Side-chain swaps in a nanobody against a Bradyrhizobium cold shock domain protein

The starting design was a 113-residue nanobody, modelled against the strands and adjoining loops of a cold shock domain-containing protein from Bradyrhizobium. All structures and binding outcomes here came from computation, with no experimental measurement behind them. Residues are numbered sequentially along each chain, without an antibody numbering scheme.

Target sequence: MTKIGEVKSWNDERGFGFLRVDGYDIFCHASALPRGTTKLQVGVHVGFEVGINERTGKPMATNVRRIVANQLPVYSRPRPPDRRGVCRRGFTLGACHQ

Starting nanobody: QVQLQESGGGLVQAGGSLRLSCAASGNVLHSYGNGWYRQAPGKEREFVAAILGDGSTRYADSVKGRFTISRDNAKNTVYLQMNSLKPEDTAVYYCASGLLHYWGQGTQVTVSS

Folding the sequences together gives this model.
Amino acid sequence: MTKIGEVKSWNDERGFGFLRVDGYDIFCHASALPRGTTKLQVGVHVGFEVGINERTGKPMATNVRRIVANQLPVYSRPRPPDRRGVCRRGFTLGACHQ
Amino acid sequence: QVQLQESGGGLVQAGGSLRLSCAASGNVLHSYGNGWYRQAPGKEREFVAAILGDGSTRYADSVKGRFTISRDNAKNTVYLQMNSLKPEDTAVYYCASGLLHYWGQGTQVTVSS
């Protein structure tokens, strides 16, 4: 099952980082990234599956790919700037009532 | 708050069977998969088995064909069926969840020759 996480750290020299998902951190090695991608930027959202390193038993992200903003849960989407009090047509929109 | 409680350990003769249970309080048992790990005295903790969120299973080579992990979502419980037990299986068995953020207290399994 695909999970959505946020890149919390990336060590480019060693080729790994950690994703934050539902309050947990999961390891992500560069080998789990798509071809042509060797690193992730902190703050980027990614889709991934949870796998296991069978030698160590440690969970790790697999099949990692970037997620576009319109595919994120609402609470994970970037927030637009607060524009309260701006009504462009001379009548009140819902946001102006708040 | 997740709490994990193992049960079902004990003393068993080589060739025998045991079934371990891991009951979870809280609702994180299924989302990120669940696993069993074991630690013998003086040794590092090692992976035994995992059941992932999609229901697929993984096993350490040393237990393949003898151990079976399963999950009962209605009971919020993960099981480890251990057959054909060997003295080398003697260890404290721990269940883990939440990408290894939650661990049970462990249950002792002792296999006599």
């Amino acid at each position: 099952m695909t999970k959505i996480g946020e890149v919390k750290s990336w060590n480019d020299e060693r080729g790994f980082g950690f994703l934050r998902v539902d309050g947990y951190d999961i390891f992500c090695h560069a080998s789990a990234l798509p071809r042509g991608t060797t690193k992730l930027q902190v703050g980027v959202h990614v889709g991934f599956e949870v796998g296991i390193n069978e030698r160590t038993g440690k969970p790790m992200a697999t099949n990692v790919r970037r997620i576009v903003a319109n595919q994120l849960p609402v609470y994970s989407r970037p927030r637009p700037p607060d524009r309260r009090g701006v009504c462009r047509r001379g009548f009140t929109l819902g946001a102006c009532h708040q | 708050q997740v709490q994990l409680q193992e049960s079902g350990g004990g003393l068993v003769q080589a060739g025998g069977s045991l079934r371990l249970s891991c009951a979870a309080s809280g609702n994180v048992l299924h989302s990120y998969g669940n696993g069993w790990y074991r630690q013998a005295p003086g040794k590092e903790r090692e992976f035994v088995a995992a059941i992932l969120g999609d229901g697929s299973t993984r096993y350490a080579d040393s237990v393949k064909g003898r151990f079976t992990i399963s999950r009962d979502n209605a009971k919020n419980t993960v099981y480890l069926q251990m057959n054909s037990l060997k003295p080398e299986d003697t260890a404290v068995y721990y269940c883990a969840s939440g990408l290894l953020h939650y661990w049970g207290q462990g249950t002792q399994v002792t296999v006599s020759s």

In CDR1, the backbone of S31 hydrogen-bonded to target K3, while Y32 lay beside it. CDR2 and framework F47 covered target I52 and E54, and framework Y37 hydrogen-bonded to the backbone of target G57. CDR3, from L99 to Y102, spanned target Y24, I26 and P59. Each design was built on the best so far, the current lead, and compared with it.

The first design combined Y32->H and Y102->Q. Y32 had touched target K3, V21, D22, Y24 and V50, hydrogen-bonding to D22, and Y102 had rested on target Y24. The variant was predicted to bind far less strongly than the starting design. No reliable complex emerged. Both replacements were smaller and more polar, perhaps covering this surface poorly.

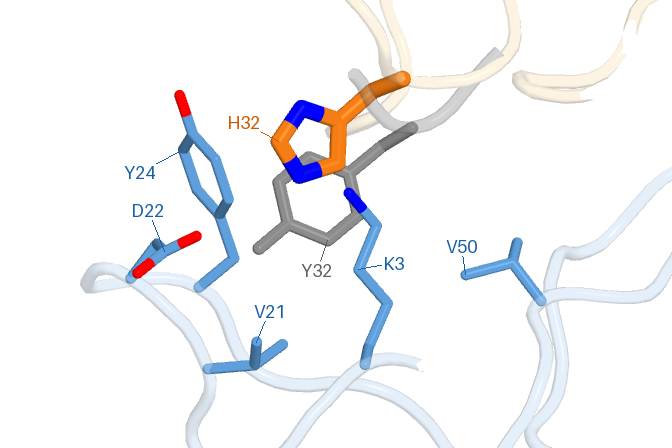
Y32->H overlaid on the earlier pose near target K3, D22 and Y24, with the old side chain gray, the new one orange and target residues blue. Here and below, any dashes link polar atoms that lie close in one sampled model; only those that persist from model to model count as bonds in the text.

Next came G33->F in CDR1, where glycine had made no lasting contact, and H101->Y in CDR3, where histidine had touched target Y24. The pair probably left the binder holding the target more tightly, and became the current lead. F33 reached target I52 and P59, while Y101 kept Y24 and hydrogen-bonded to the target's D25 backbone. Binder R58 also took over from A50 against target I52. Added nonpolar contact and the new bond could each have helped.

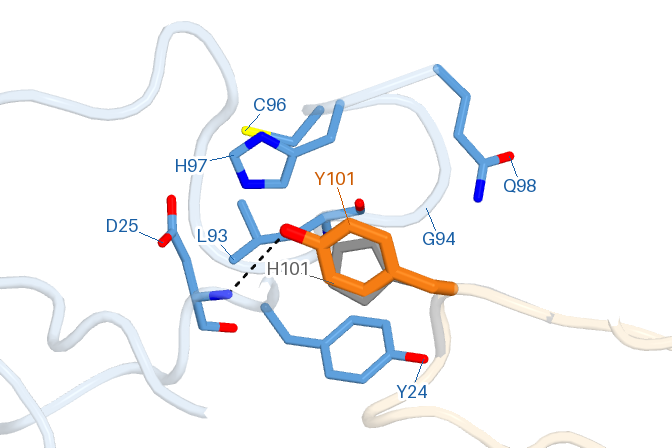
H101->Y beside target Y24 and D25, with the old binder overlaid on the new pose.

Y32->L was then paired with G53->P in CDR2. Y32 by now touched target K3 and V50, and G53 only grazed target M1. Predicted affinity rose, and both swaps were carried forward. L32 met target K3, D22 and Y24, while P53 settled against target K3 and V50. Proline may have supplied both nonpolar surface and a stiffer loop.

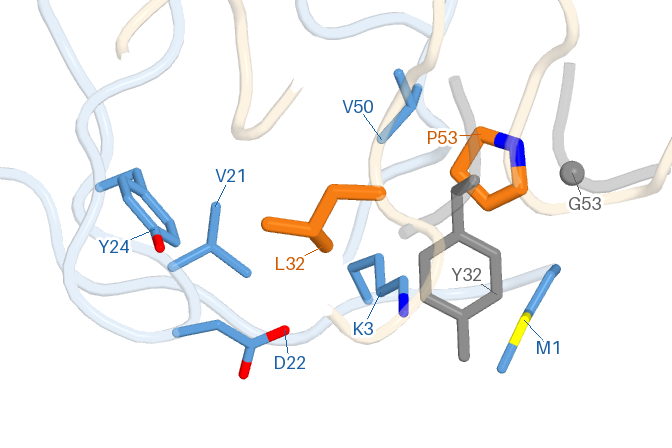
Y32->L and G53->P among target K3, D22, Y24 and V50.

L52->F and L99->T replaced a CDR2 leucine that skimmed target V50 and G51 and a CDR3 leucine lying against target Y24, I26 and P59. In the prediction, this variant bound much less strongly than the current lead. Its placement was uncertain. Short, polar threonine may have served that hydrophobic patch badly, or phenylalanine may have crowded CDR2.

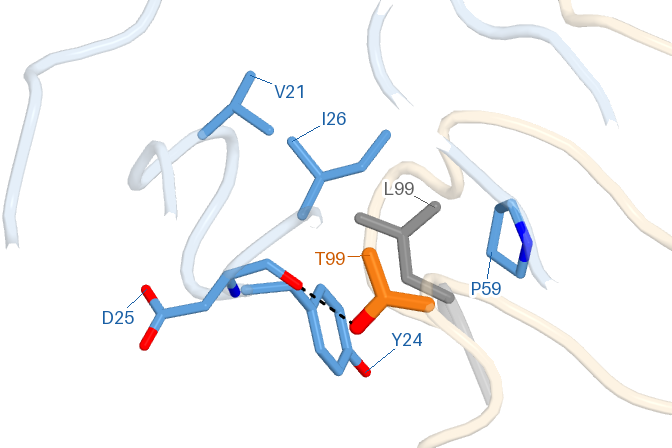
L99->T near target Y24, I26 and P59.

Another design brought together F33->V, L99->V and Y101->W. The old residues had covered target I52 and P59, the Y24 and I26 patch, and Y24 and the D25 backbone, respectively. These swaps probably left binding far looser, with no dependable pose. Both valines shortened hydrophobic side chains and tryptophan lacked the hydroxyl, so several causes were plausible.

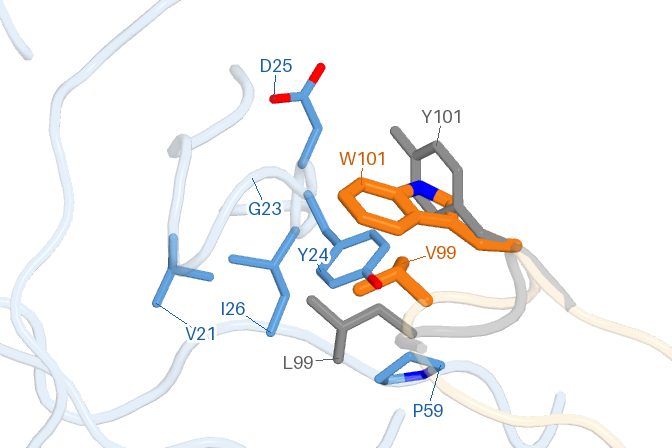
Y101->W and L99->V overlaid on the earlier pose near target Y24, D25 and I26.

L99->I and Y101->F altered the leucine on target Y24, I26 and P59 and the tyrosine bonded to target D25. Computed affinity fell steeply. The binder shifted: I99 lost target P59, F101 moved over to target K58 and P59, and L32 and P53 both left target K3. Leucine's branching pattern, the tyrosine hydroxyl or both apparently helped to fix the orientation.

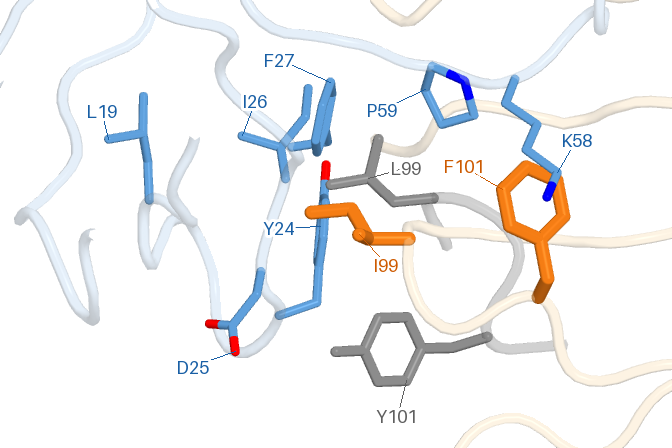
L99->I and Y101->F with target Y24, D25, I26, K58 and P59.

L99->R and L100->P changed neighbouring leucines, the first on the target's Y24 and I26 patch and the second on target K58 and P59. The variant was expected to bind far more weakly than the current lead. It could not be placed with confidence. A charge on a nonpolar patch and a proline constraining CDR3 were both likely liabilities.

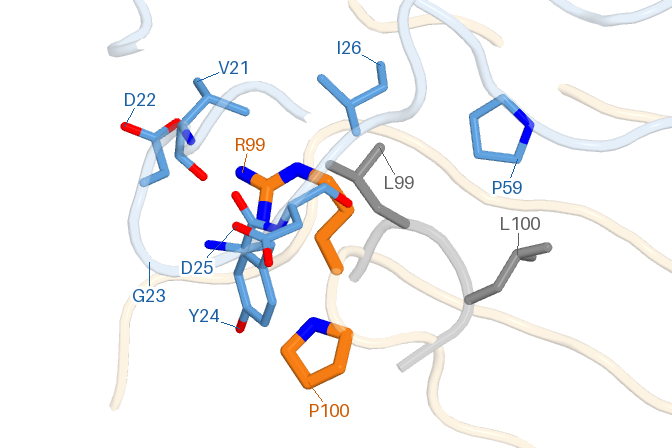
L99->R and L100->P overlaid on the earlier pose near target Y24, I26 and P59.

F33->W enlarged the ring on target I52 and P59, and G98->L added a side chain where CDR3 had only brushed target Y24. Together they probably left the binder less tightly bound. W33 additionally reached target V50 and K58, and L98 met target Y24, but L32 lost target D22. The broader contact did not pay, possibly because tryptophan displaced its neighbour.

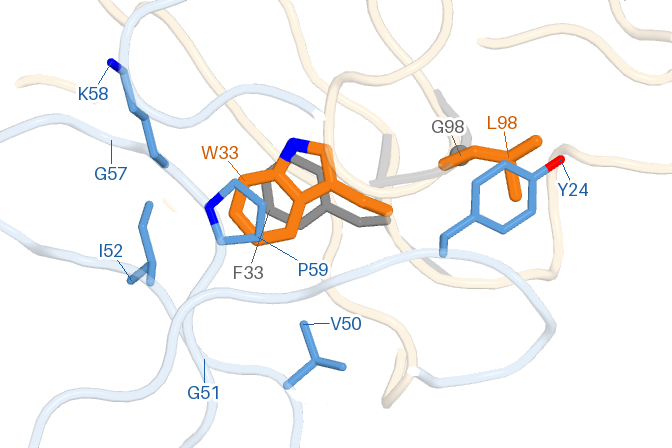
F33->W and G98->L near target Y24, V50, I52 and P59, with the old binder overlaid on the new pose.

L32->R replaced the leucine against target K3, D22 and Y24, and Y101->L the tyrosine on target Y24 and D25. With these, modelled affinity dropped. R32 found no stable partner despite the nearby aspartate, and L101 kept Y24 without the hydrogen bond. Either loss could have accounted for the decline.

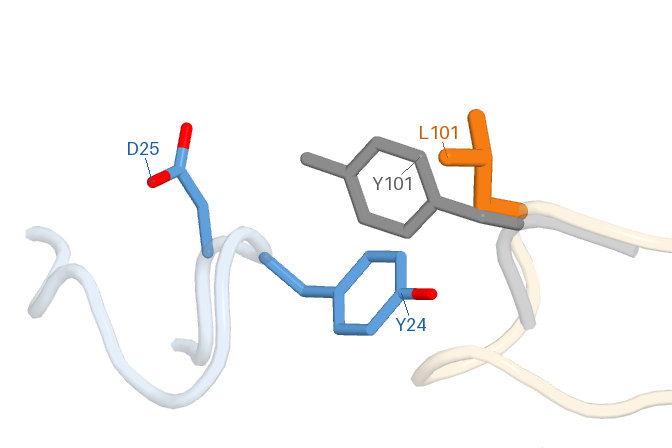
Y101->L beside target Y24 and D25.

L29->F in CDR1 accompanied F33->M and L52->V. L29 had grazed target Y24, F33 had covered target I52 and P59, and L52 had skimmed target V50 and G51. Predicted binding was weaker than the current lead's. F29 made no lasting contact, M33 kept the same partners and V52 touched target V50, while binder F47 and K64 engaged target E54. The contacts did not explain the result.

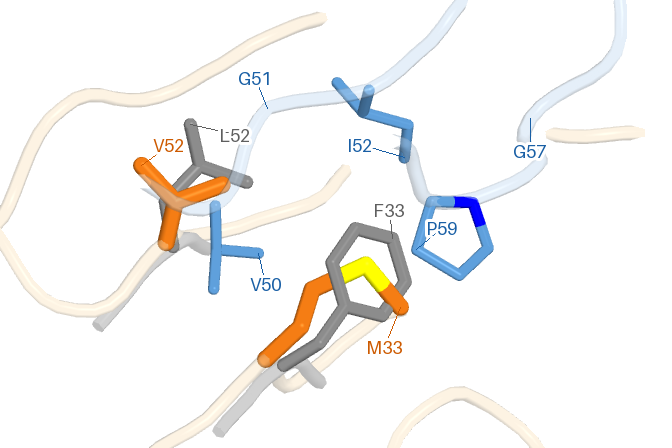
F33->M and L52->V near target V50, I52 and P59.

L29->F was also tried with Y101->W and Y102->M. All three old residues had bordered target Y24, L29 only faintly, and Y101 had bonded to target D25. The combination probably loosened binding greatly. The pose moved, W101 went to target K58 and P59, neither F29 nor M102 held a contact, and L32 lost target K3 and D22. The resemblance to the F101 design suggested that the tyrosine's hydrogen bond helped position CDR3.

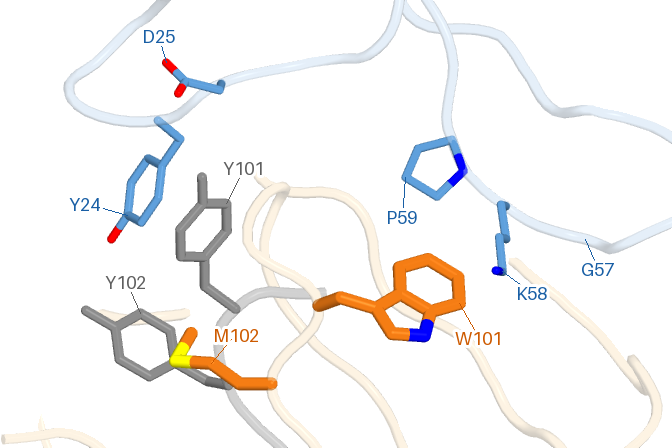
Y101->W and Y102->M with target Y24, D25, K58 and P59.

A50->I, G98->I and L100->Y each added bulk. A50 in CDR2 had lightly touched target I52, G98 had brushed target Y24, and L100 had lain on target K58 and P59. Predicted affinity fell sharply, and no trustworthy complex formed. Crowding was a possible cause, though it could not be assigned to any one swap.

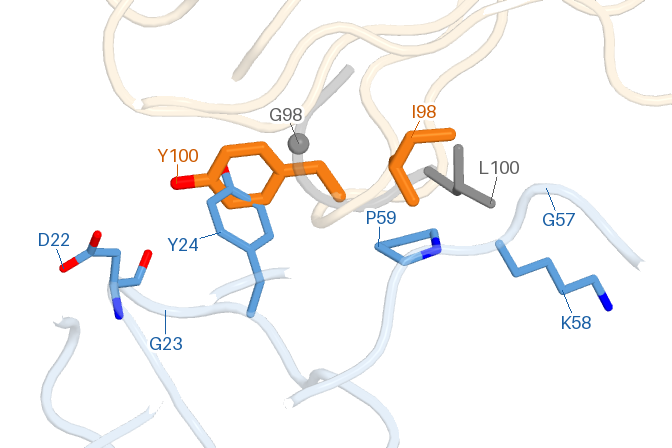
L100->Y and G98->I overlaid on the earlier pose near target Y24, K58 and P59.

F33->G removed the ring on target I52 and P59, while Y101->Q replaced the one beside target Y24 and D25. This variant was computed to bind less strongly than the current lead. G33 held no contact, Q101 touched Y24 without bonding to D25, and L32 lost target D22. A polar group alone evidently did not reproduce the tyrosine's bond.

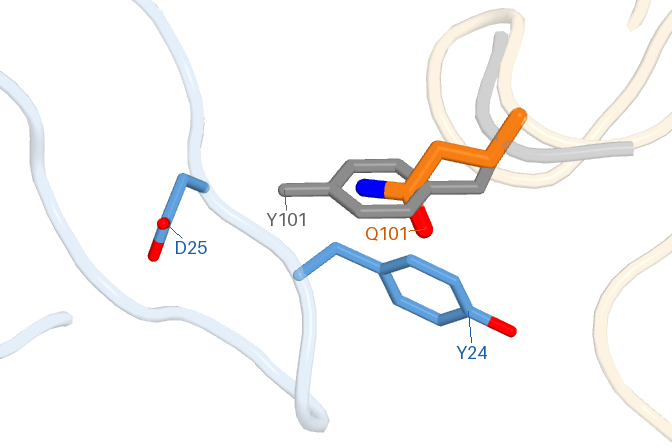
Y101->Q beside target Y24 and D25.

F33->V and Y102->W changed the rings resting on target I52 and P59 and on target Y24, respectively. They probably left the binder far more loosely attached. No convincing pose resulted. Valine may have been too short to span its site, or tryptophan too large for its own.

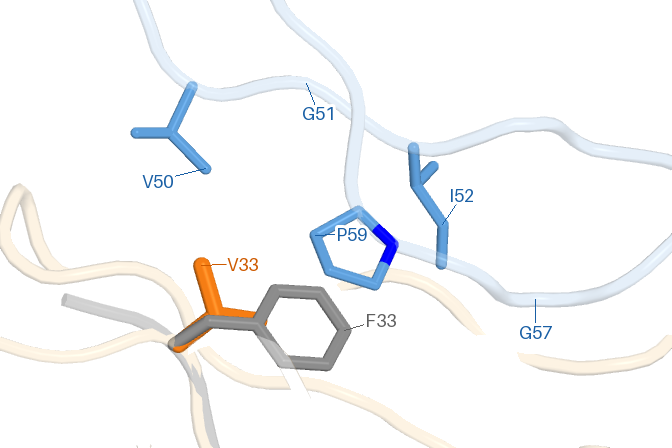
F33->V overlaid on the earlier pose near target V50, I52 and P59.

N34->D, R58->K and G98->L followed. N34 in CDR1 had no regular partner, R58 had touched target I52 and formed a salt bridge with target E54, and G98 had brushed target Y24. Predicted affinity rose, making this the current lead. D34 remained out of contact, binder K58 preserved both interactions, and L98 lay against Y24. That added contact was the most visible explanation, but L98 had also appeared in the weaker W33 design, and the other swaps may have contributed.

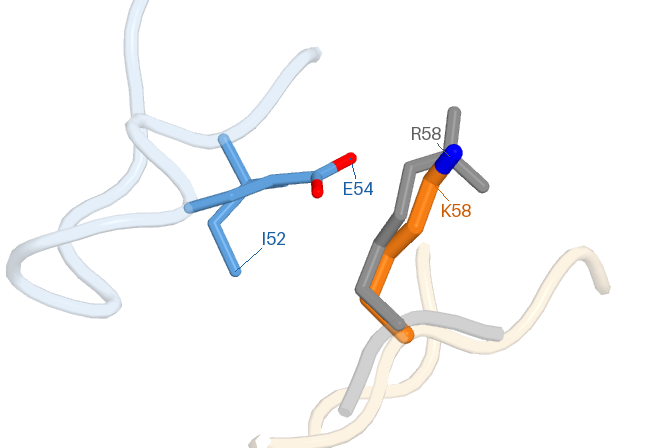
R58->K beside target I52 and E54.

K58->V, L99->M and L100->Y replaced the lysine paired with target E54, the leucine on target Y24, I26 and P59, and the leucine on target K58 and P59. The variant's modelled binding was far weaker than the current lead's, and its position was unresolved. Valine could not form the salt bridge, and the reshaped CDR3 may also have fitted poorly.

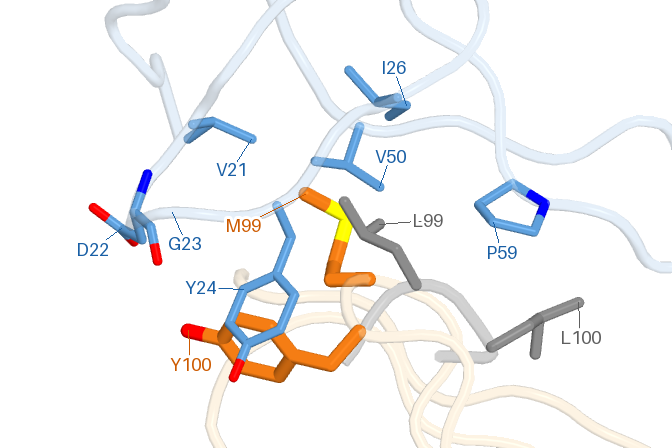
L99->M and L100->Y overlaid on the earlier pose near target Y24, I26 and P59.

L32->R and L52->F acted where the leucines had touched target D22 and Y24 and skimmed target V50 and G51. The pair probably left binding much looser, without a credible pose. Each swap had appeared in an earlier weaker design, hinting that charge at 32, bulk at 52 or both were unwelcome.

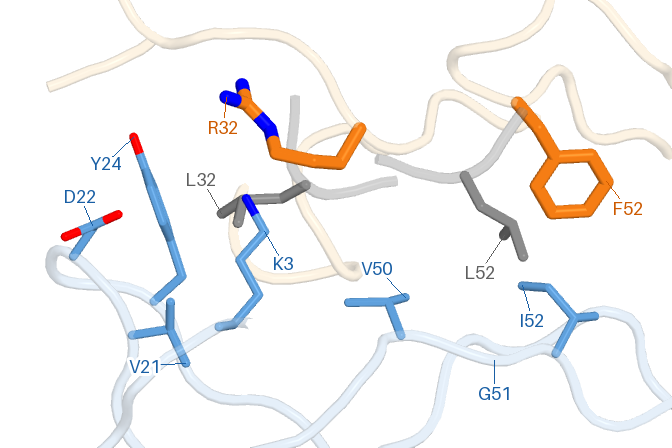
L32->R and L52->F near target D22, Y24, V50 and G51.

F33->G and P53->G removed side chains then touching target V50, I52 and P59 and target K3 and V50, respectively. Computed affinity fell a long way. No reliable placement remained, plausibly because the glycines uncovered the surface around target V50 and made both loops more flexible.

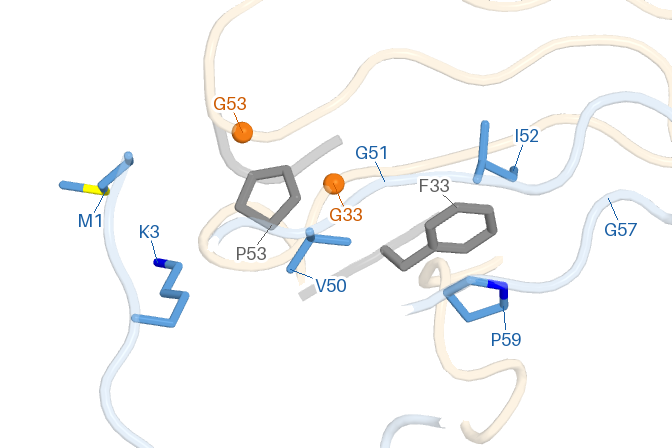
F33->G and P53->G near target K3, V50, I52 and P59.

The best design overall carried Y32->L, G33->F, N34->D, G53->P, R58->K, G98->L and H101->Y. It was predicted to bind far better than the starting design, through a confidently modelled interface.

Final nanobody: QVQLQESGGGLVQAGGSLRLSCAASGNVLHSLFDGWYRQAPGKEREFVAAILPDGSTKYADSVKGRFTISRDNAKNTVYLQMNSLKPEDTAVYYCASLLLYYWGQGTQVTVSS

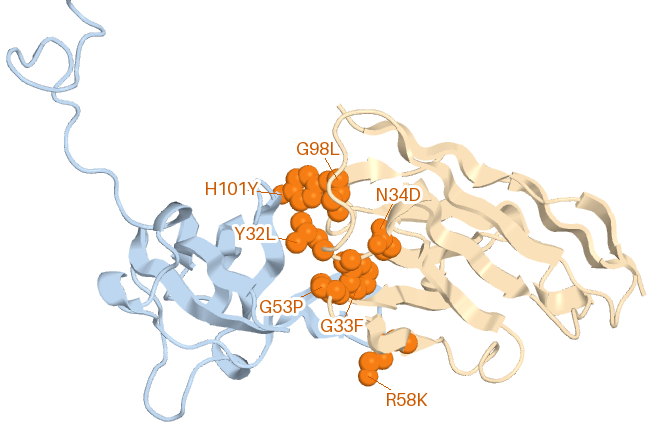
The final complex, with the target pale blue, the binder pale orange and side chains differing from the start as orange spheres.

Because swaps always came in groups, the preferences at single positions remained inferences. The predictions favored nonpolar cover around target Y24, I26 and P59, supplied by binder leucines at 98, 99 and 100 and tyrosines at 101 and 102. Every design that replaced L99, even with isoleucine or methionine, fared far worse, as did those replacing L100 or Y102. At 101, only tyrosine was seen to bond to the target's D25 backbone.

Across target K3, V50 and I52, the predictions favored phenylalanine at binder position 33 and proline at 53, with leucine at 32 beside target D22 and Y24. A positive side chain at binder position 58 suited target E54, while framework Y37 and F47 stayed against target G57. The predictions argued against arginine at 32 or 99, smaller or larger replacements for F33, added bulk at 52 or 100, and loss of the hydrogen bond at 101.